# Antibody side chains against a Bacillales A/B barrel protein

Our target was the stress-response A/B barrel domain-containing protein from Bacillales: MYEHLVVFRFNEQYKPGNGEQLVQTLLALKDSIPGIVELTAGVNETEETENIHGYTLGLRVTFSDQEALRKYGPHPAHQHFVGLLEGIIENVVVVDYPVF

We began with this antibody Fv, numbered sequentially along each chain: VH: QVQLQQWGAGLLKPSETLSLTCAVYGGSLRGYYWSWIRQPPGKGLEWIGEISHSGVADYNPSLKSRVTMSVDTSKNQFSLKVSSVTAADTAVYFCARVDTFWRDMDVWGKGTTVTVSS VL: QSVLTQPPSASGTPGQRVSISCSGSSSHDEGTLVWWYQQLPGTAPKLLIFVGNIRPSGVPDRFSGSKSGTSASLAISGLRSEDEADYYCAAIDNITMAPVFGTGTKVTVL

The predicted pose of the binder on its target:
């Protein structure tokens, strides 16, 4: 299996309610995109507030294999999510690794 | 800064196999997809395919029967082969890095001119 | 395979605004994201716009993207002589999941 971890940092145009819409859109991807074993997303609620560094939303996707991850990016449902980031996204950090 | 350097035979006869290589400097093959794009003289861009560092490839459906891509992780390189070439395969061939999240081609090689003689 | 159609040419004088359309066939819809690439004469393409209207570092803000229905546009405001180049849109084909480039537009600065 293959893990895909993403954390999102938003600019000043980001407002209350954006996070909830983004989370709902991300959660729906599990049923829309083949090869997703598990998917979780949420707004950052860490108590380590000095370690947030502006990253307020997290995504974890477990794929069946690397091919599933490669097909995830161009998938129309994922592109719809990426389109929601226009005008509000500042940065993302991505970590991908195999799971044994 | 990541840079791509590409090379390969520039003059081929019909029916030969085109072989091109692209080397990655200042970065790793891991974490990106790696693509080949071609441009016939005076024409637009055509996507050929892309490959991951693990060797999983996707190809343009119109070319899939003649195209093979590969990676050599020990040399930090990826390669293109196009079999049974014709004059229609005459083009400048570019290698490019593809961001896995944004899907943009953000680093390009300088191109290799390939001519298939008649 | 879908085709992304662009006008073959566009022109303007320095300081004017030039707009380049990009329209798809049936495999591209209102939700489809569009990328833009600039190709200066004799060079490799360069990423100009991604995710509809995001500019990478070093791309001036006089370049902007927009979308209306199934058509996307690149606008160049304050046209300069160095903007004389070929411009390509690109999108992901919703059926094949493969990248597709537009037919290309040559921008001439008069």
């Amino acid at each position: 299996m293959y893990e895909h971890l993403v954390v999102f940092r938003f600019n000043e145009q980001y407002k209350p309610g954006n996070g909830e819409q983004l989370v709902q859109t991300l959660l729906a991807l599990k049923d829309s995109i083949p090869g997703i074993v598990e998917l979780t997303a949420g707004v950052n609620e860490t108590e380590e507030t000095e370690n947030i560094h502006g990253y307020t939303l997290g995504l974890r996707v477990t794929f069946s294999d690397q091919e599933a991850l490669r097909k995830y990016g161009p998938h129309p449902a994922h592109q719809h999510f990426v389109g929601l980031l226009e005008g509000i996204i500042e940065n993302v950090v991505v970590v991908d690794y195999p799971v044994f | 800064q990541v840079q791509l350097q590409q090379w390969g035979a520039g003059l081929l006869k019909p029916s030969e196999t085109l072989s091109l290589t692209c080397a990655v400097y200042g970065g790793s093959l891991r974490g990106y997809y790696w693509s080949w794009i071609r441009q016939p003289p005076g024409k637009g861009l055509e996507w050929i395919g892309e490959i991951s560092h693990s060797g999983v490839a996707d190809y343009n459906p119109s070319l899939k029967s003649r195209v093979t891509m590969s990676v050599d992780t020990s040399k930090n390189q990826f390669s293109l082969k196009v079999s049974s070439v014709t004059a229609a395969d005459t083009a400048v061939y570019f290698c490019a890095r593809v961001d896995t999240f944004w899907r943009d081609m953000d680093v390009w090689g300088k191109g290799t001119t390939v001519t298939v003689s008649s | 395979q879908s085709v992304l159609t662009q006008p073959p040419s566009a022109s303007g004088t320095p300081g004017q605004r030039v707009s380049i359309s990009c329209s798809g066939s049936s495999s591209h819809d209102e939700g489809t994201l569009v990328w833009w690439y600039q190709q200066l004469p004799g060079t490799a393409p360069k990423l100009l716009i991604f995710v509809g209207n995001i500019r990478p570092s070093g791309v001036p803000d006089r370049f902007s993207g927009s979308k209306s229905g199934t058509s996307a546009s690149l606008a160049i405001s304050g046209l300069r002589s160095e903007d004389e180049a070929d411009y390509y849109c690109a999108a992901i084909d919703n059926i094949t999941m493969a990248p597709v480039f537009g037919t290309g537009t040559k921008v001439t600065v008069l």

Everything I say about structures and binding was computed by a prediction model, and none of it was measured in a laboratory.

## 1. Heavy Val56Trp and light Leu33Gln

Our first candidate combined heavy Val56Trp with light Leu33Gln. The valine had touched target Glu67 and Arg70, and the leucine target Gln79 and Val82. Predicted stability hardly moved, so the parent sequence stayed. Tryptophan kept only Arg70, while glutamine met target Gln79 and His80. With two swaps, opposing effects could have cancelled.

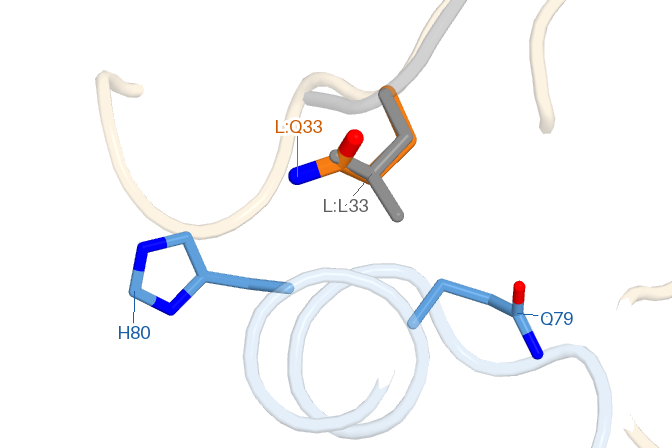
Light Leu33Gln near target Gln79 and His80 (blue), with the old side chain (gray) overlaid on the pose of the new one (orange). In every panel, a dashed line is a polar contact in that particular model; a bond that most other predictions lack is treated as absent in the text.

## 2. Heavy Val56Leu

Heavy Val56Leu lengthened that same CDR-H2 valine beside target Glu67 and Arg70. This was predicted to stabilize the complex greatly, and it became the parent sequence. Leucine lay against both residues and reached target Gln66, although a backbone hydrogen bond to Arg70 disappeared. The extra carbon probably improved the fit along this target helix.

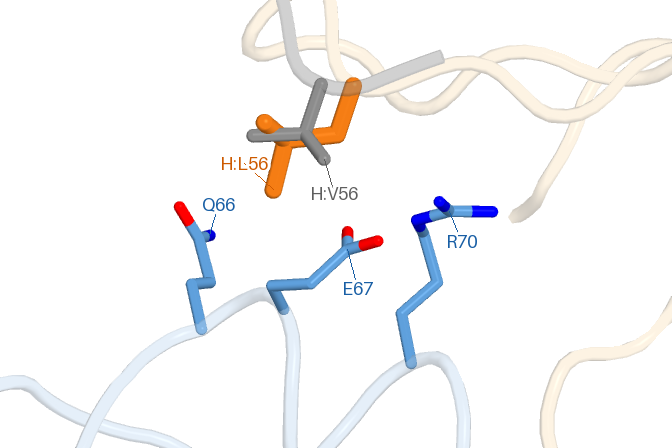
Heavy Val56Leu with target Gln66, Glu67 and Arg70.

## 3. Light Leu33Phe

Over in CDR-L1, light Leu33Phe replaced a leucine that now touched target Gln79, Val82 and Gly83. The model predicted a destabilized complex. Phenylalanine lost Gln79, and light Val51 came away from Val82, suggesting that the rigid ring fitted this helical surface poorly.

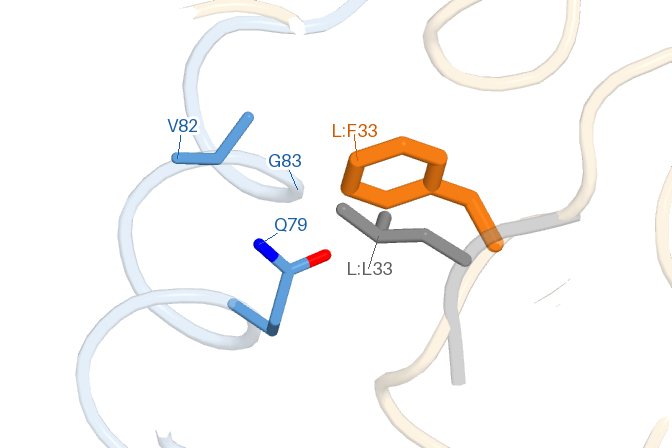
Light Leu33Phe with target Gln79, Val82 and Gly83.

## 4. Heavy Leu56His

Heavy Leu56His put a polar ring where leucine had spanned target Gln66, Glu67 and Arg70. The predicted destabilization was large. Histidine retained only Arg70, heavy Tyr33 and Asp58 both let go of that arginine, and heavy Ser54 lost its hydrogen bond to Gln66. The swap apparently unsettled the whole patch.

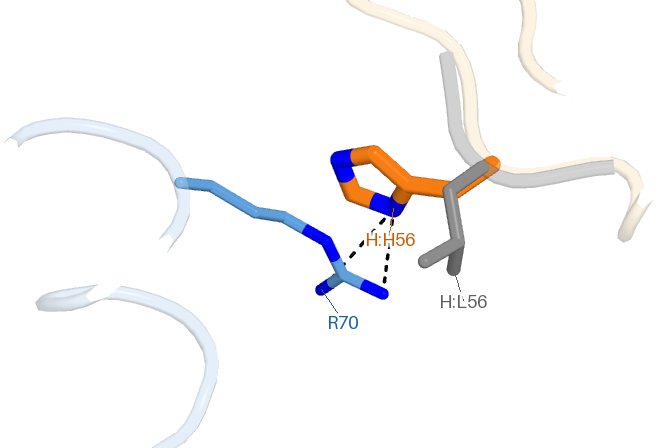
Heavy Leu56His beside target Arg70, with the old binder superimposed on the new pose.

## 5. Light Met97Phe

Next came light Met97Phe in CDR-L3, where methionine rested on the target loop at Pro74 and His75. This candidate was predicted to destabilize the complex. Yet phenylalanine kept both neighbors and added target Pro76, so the contacts did not explain the result.

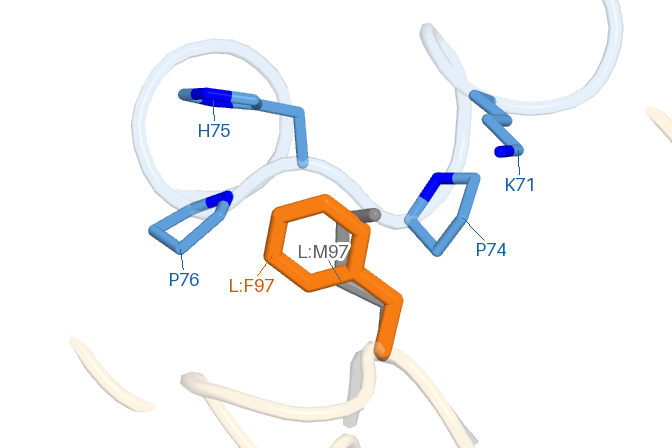
Light Met97Phe with target Lys71, Pro74, His75 and Pro76.

## 6. Heavy Glu50Asp

Heavy Glu50Asp shortened a CDR-H2 acid that only grazed target Arg70. Computed stability stayed about level, and the swap was not kept. Aspartate did form a salt bridge with Arg70, but heavy Asp58 already supplied one, so perhaps another had little to offer.

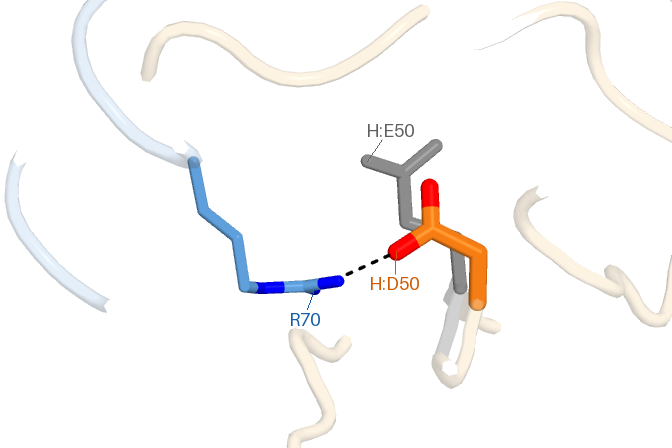
Heavy Glu50Asp beside target Arg70.

## 7. Light Met97Gly

Light Met97Gly removed the side chain lying against target Pro74 and His75. In the prediction, this strongly destabilized the complex. Glycine scarcely reached Pro74, so it likely gave up nonpolar packing and may have loosened CDR-L3 as well.

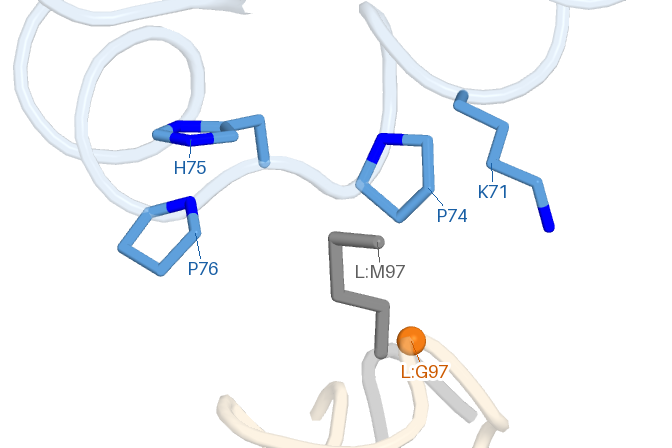
Light Met97Gly with target Lys71, Pro74, His75 and Pro76.

## 8. Light Ile54Met

Light Ile54Met took us to CDR-L2, where isoleucine just brushed target Ile89. The swap was predicted to stabilize the complex and joined the parent sequence. Methionine settled against target Glu86 and Ile89, probably because its unbranched chain reached farther. Elsewhere, heavy Ser54 lost its hydrogen bond to target Gln66.

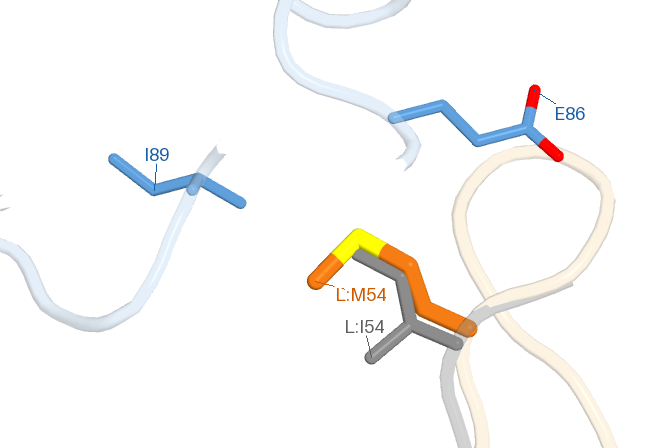
Light Ile54Met with target Glu86 and Ile89.

## 9. Heavy Tyr33Val and light Val51Thr

This candidate paired heavy Tyr33Val with light Val51Thr. The CDR-H1 tyrosine had leaned on target Arg70, and the CDR-L2 valine on target Val82. Together the swaps were predicted to destabilize the complex. Threonine kept Val82, whereas heavy Val33 found no lasting contact. I suspected the missing ring, but neither swap was tested alone.

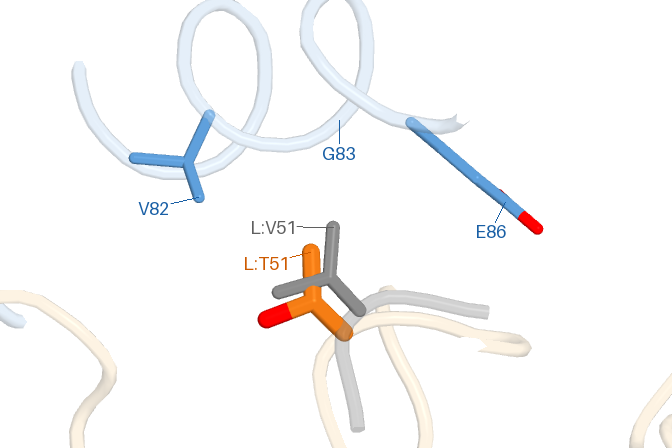
Light Val51Thr with target Val82, Gly83 and Glu86.

## 10. Light Leu33Met

Light Leu33Met exchanged the branched side chain on target Gln79, Val82 and Gly83 for an unbranched one. The modelled complex was destabilized. Only the Val82 contact survived, and light Met54 slipped off target Glu86. As with phenylalanine, being hydrophobic seemed insufficient without leucine's shape.

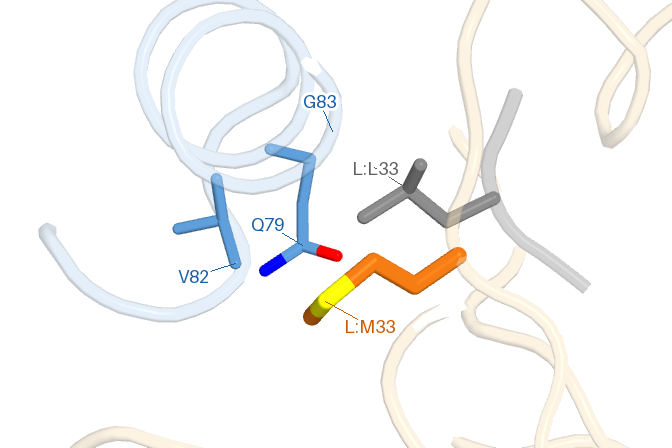
Light Leu33Met with target Gln79, Val82 and Gly83.

## 11. Light Leu33Pro and Asn53Ser

Light Leu33Pro arrived with light Asn53Ser. Leucine had covered target Gln79, Val82 and Gly83, while asparagine made a backbone hydrogen bond to target Glu86. The pair was predicted to destabilize the complex. Serine added packing and another hydrogen bond at Glu86, but proline lost Gly83. Proline's cost may have outweighed any benefit from serine.

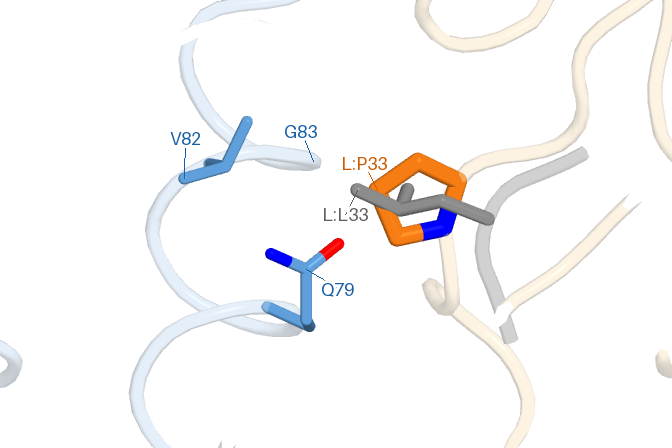
Light Leu33Pro with target Gln79, Val82 and Gly83.

## 12. Light Gly52Asn and Asn53Ser

Light Asn53Ser appeared again, now with light Gly52Asn. Glycine had hardly met target Glu86, to which Asn53 made its backbone hydrogen bond. The model predicted that this candidate stabilized the complex, and both swaps entered the parent sequence. Each new residue hydrogen-bonded to Glu86. Neighboring donors plausibly suited that acidic residue, though I could not credit either individually.

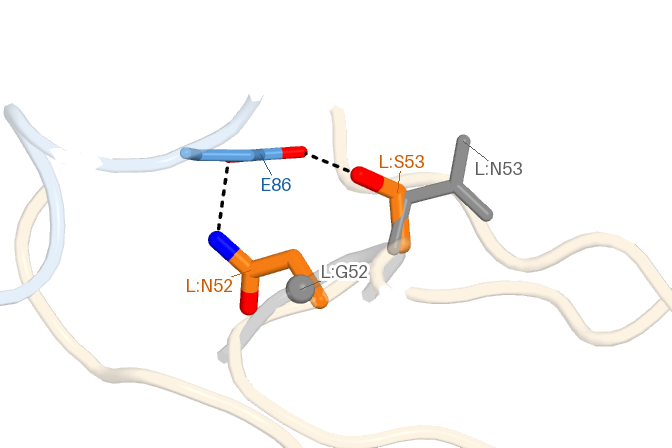
Light Gly52Asn and Asn53Ser beside target Glu86.

## 13. Heavy Ser54Gly

Back in CDR-H2, heavy Ser54Gly removed a serine that was once more hydrogen-bonded to target Gln66. The complex was predicted to be about as stable, and the parent sequence stood. Glycine made no consistent contact, so that bond was probably worth little, perhaps because water could replace it.

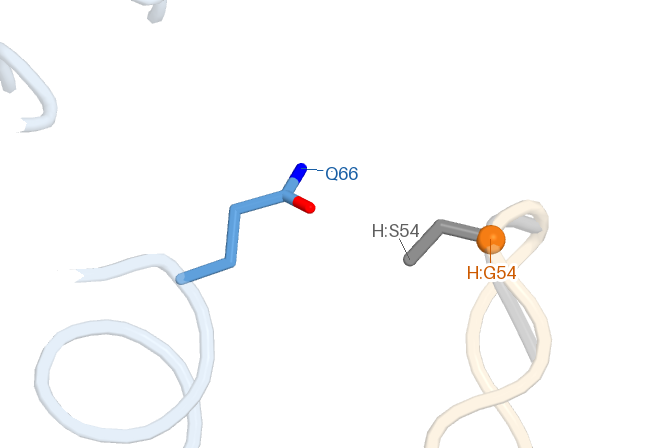
Heavy Ser54Gly beside target Gln66.

## 14. Heavy Trp102Phe

Heavy Trp102Phe shrank the CDR-H3 ring that sat among target Val82, Leu85, Ile89 and Val92. Predicted stability was essentially unchanged, and tryptophan stayed. Phenylalanine touched just Val82 and Ile89, which apparently covered enough of this hydrophobic patch.

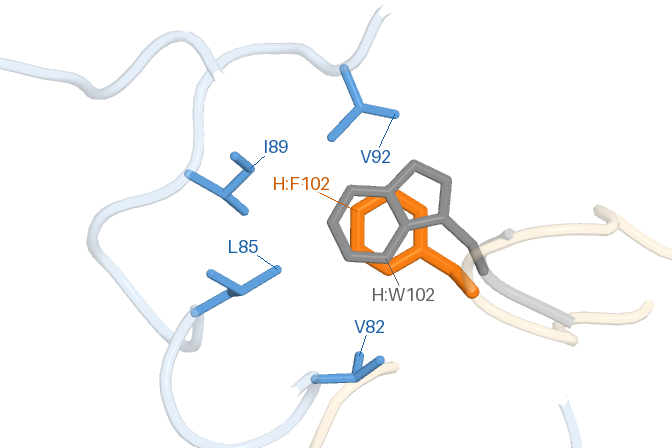
Heavy Trp102Phe with target Val82, Leu85, Ile89 and Val92.

## 15. Heavy Ser52Leu and light Ser53Asp

Here we had heavy Ser52Leu and light Ser53Asp. The heavy serine had skimmed target Arg70, and the light serine had hydrogen-bonded to target Glu86. The combination was predicted to destabilize the complex. Aspartate placed a negative charge beside Glu86. Leucine met target Gln66 and Arg70, but heavy Asp58 lost a salt bridge to target Lys71. Repulsion, crowding or both could have been responsible.

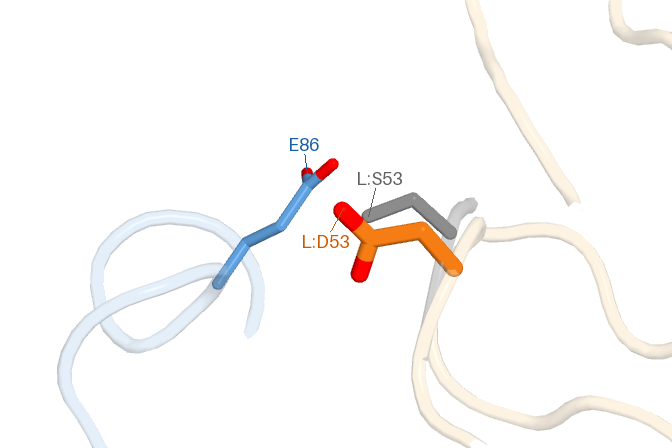
Light Ser53Asp beside target Glu86.

## 16. Heavy Ser52Arg

Heavy Ser52Arg changed only that CDR-H2 serine at the edge of target Arg70. Destabilization of the complex was the predicted result. The new arginine hydrogen-bonded to Arg70's backbone but brought positive charges together. Heavy Tyr33 also lost Arg70, and heavy Asp58 again lost target Lys71. Alongside the leucine candidate, this suggested there was little room for bulk.

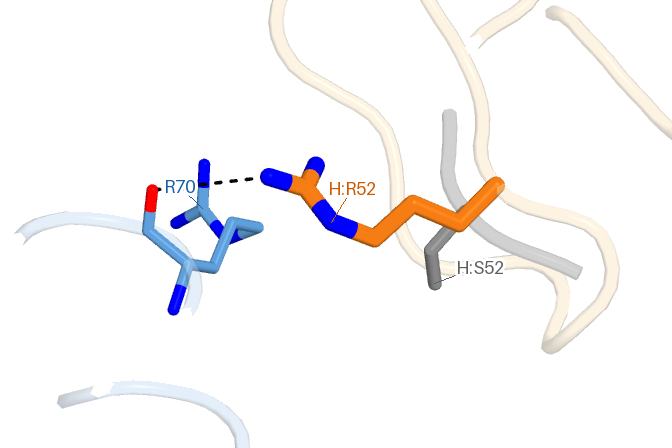
Heavy Ser52Arg beside target Arg70.

## 17. Light Val51Leu

Light Val51Leu enlarged a valine that by now only brushed target Val82, Gly83 and Glu86. The model saw little difference in stability, so valine remained. Leucine pressed against target Val82, Leu85 and Glu86, and the contacts left it unclear why that brought no gain.

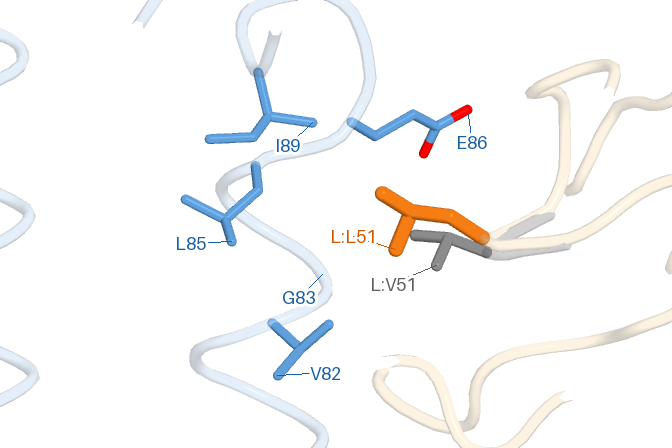
Light Val51Leu with target Val82, Gly83, Leu85, Glu86 and Ile89.

## 18. Heavy Trp102Ser

Heavy Trp102Ser put a small polar residue where tryptophan had covered target Val82, Leu85, Ile89 and Val92. It was predicted to destabilize the complex severely. Serine held no steady contact with the target. Since phenylalanine had been tolerated, the likely requirement was a large hydrophobic side chain.

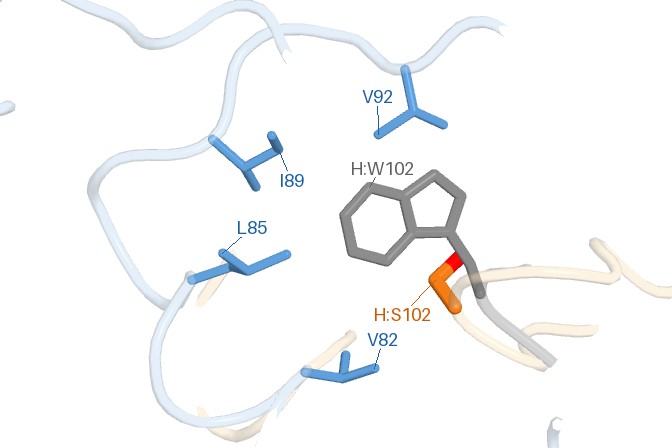
Heavy Trp102Ser with target Val82, Leu85, Ile89 and Val92.

## What the predictions favored

So where did we end up? Candidate 12 was the best overall, carrying heavy Val56Leu and light Gly52Asn, Asn53Ser and Ile54Met. Its complex was predicted to be far more stable than the starting one, and its interface was modelled with confidence.

This was its sequence: VH: QVQLQQWGAGLLKPSETLSLTCAVYGGSLRGYYWSWIRQPPGKGLEWIGEISHSGLADYNPSLKSRVTMSVDTSKNQFSLKVSSVTAADTAVYFCARVDTFWRDMDVWGKGTTVTVSS VL: QSVLTQPPSASGTPGQRVSISCSGSSSHDEGTLVWWYQQLPGTAPKLLIFVNSMRPSGVPDRFSGSKSGTSASLAISGLRSEDEADYYCAAIDNITMAPVFGTGTKVTVL

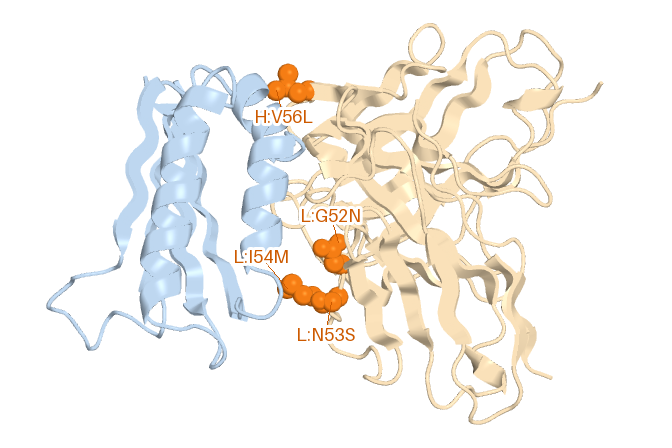
The final complex, with the target pale blue, the binder pale orange and side chains that differ from the start as orange spheres.

Let me leave you with what this target seemed to want. The predictions favored a large aromatic residue at heavy 102, on the patch around target Val82 and Ile89. Beside it, heavy Phe101 contacted target Phe8, Leu85 and Val92, though it was never varied. Around target Arg70, they favored leucine at heavy 56 and a small serine at heavy 52, with heavy Tyr33 packing alongside and heavy Asp58 supplying the opposite charge.

On the light chain, they favored leucine at 33 against the target helix, methionine at 97 against the target's Pro74 loop, and methionine at 54 reaching target Ile89. Neutral hydrogen-bond donors at light 52 and 53, taken together, suited target Glu86.

The predictions argued against stripping the side chain from heavy 102 or light 97, placing histidine at heavy 56 or phenylalanine at light 33 or 97, and bringing like charges near target Arg70 or Glu86. Extra contacts alone did not reliably improve predicted stability, and shape and charge appeared to matter more.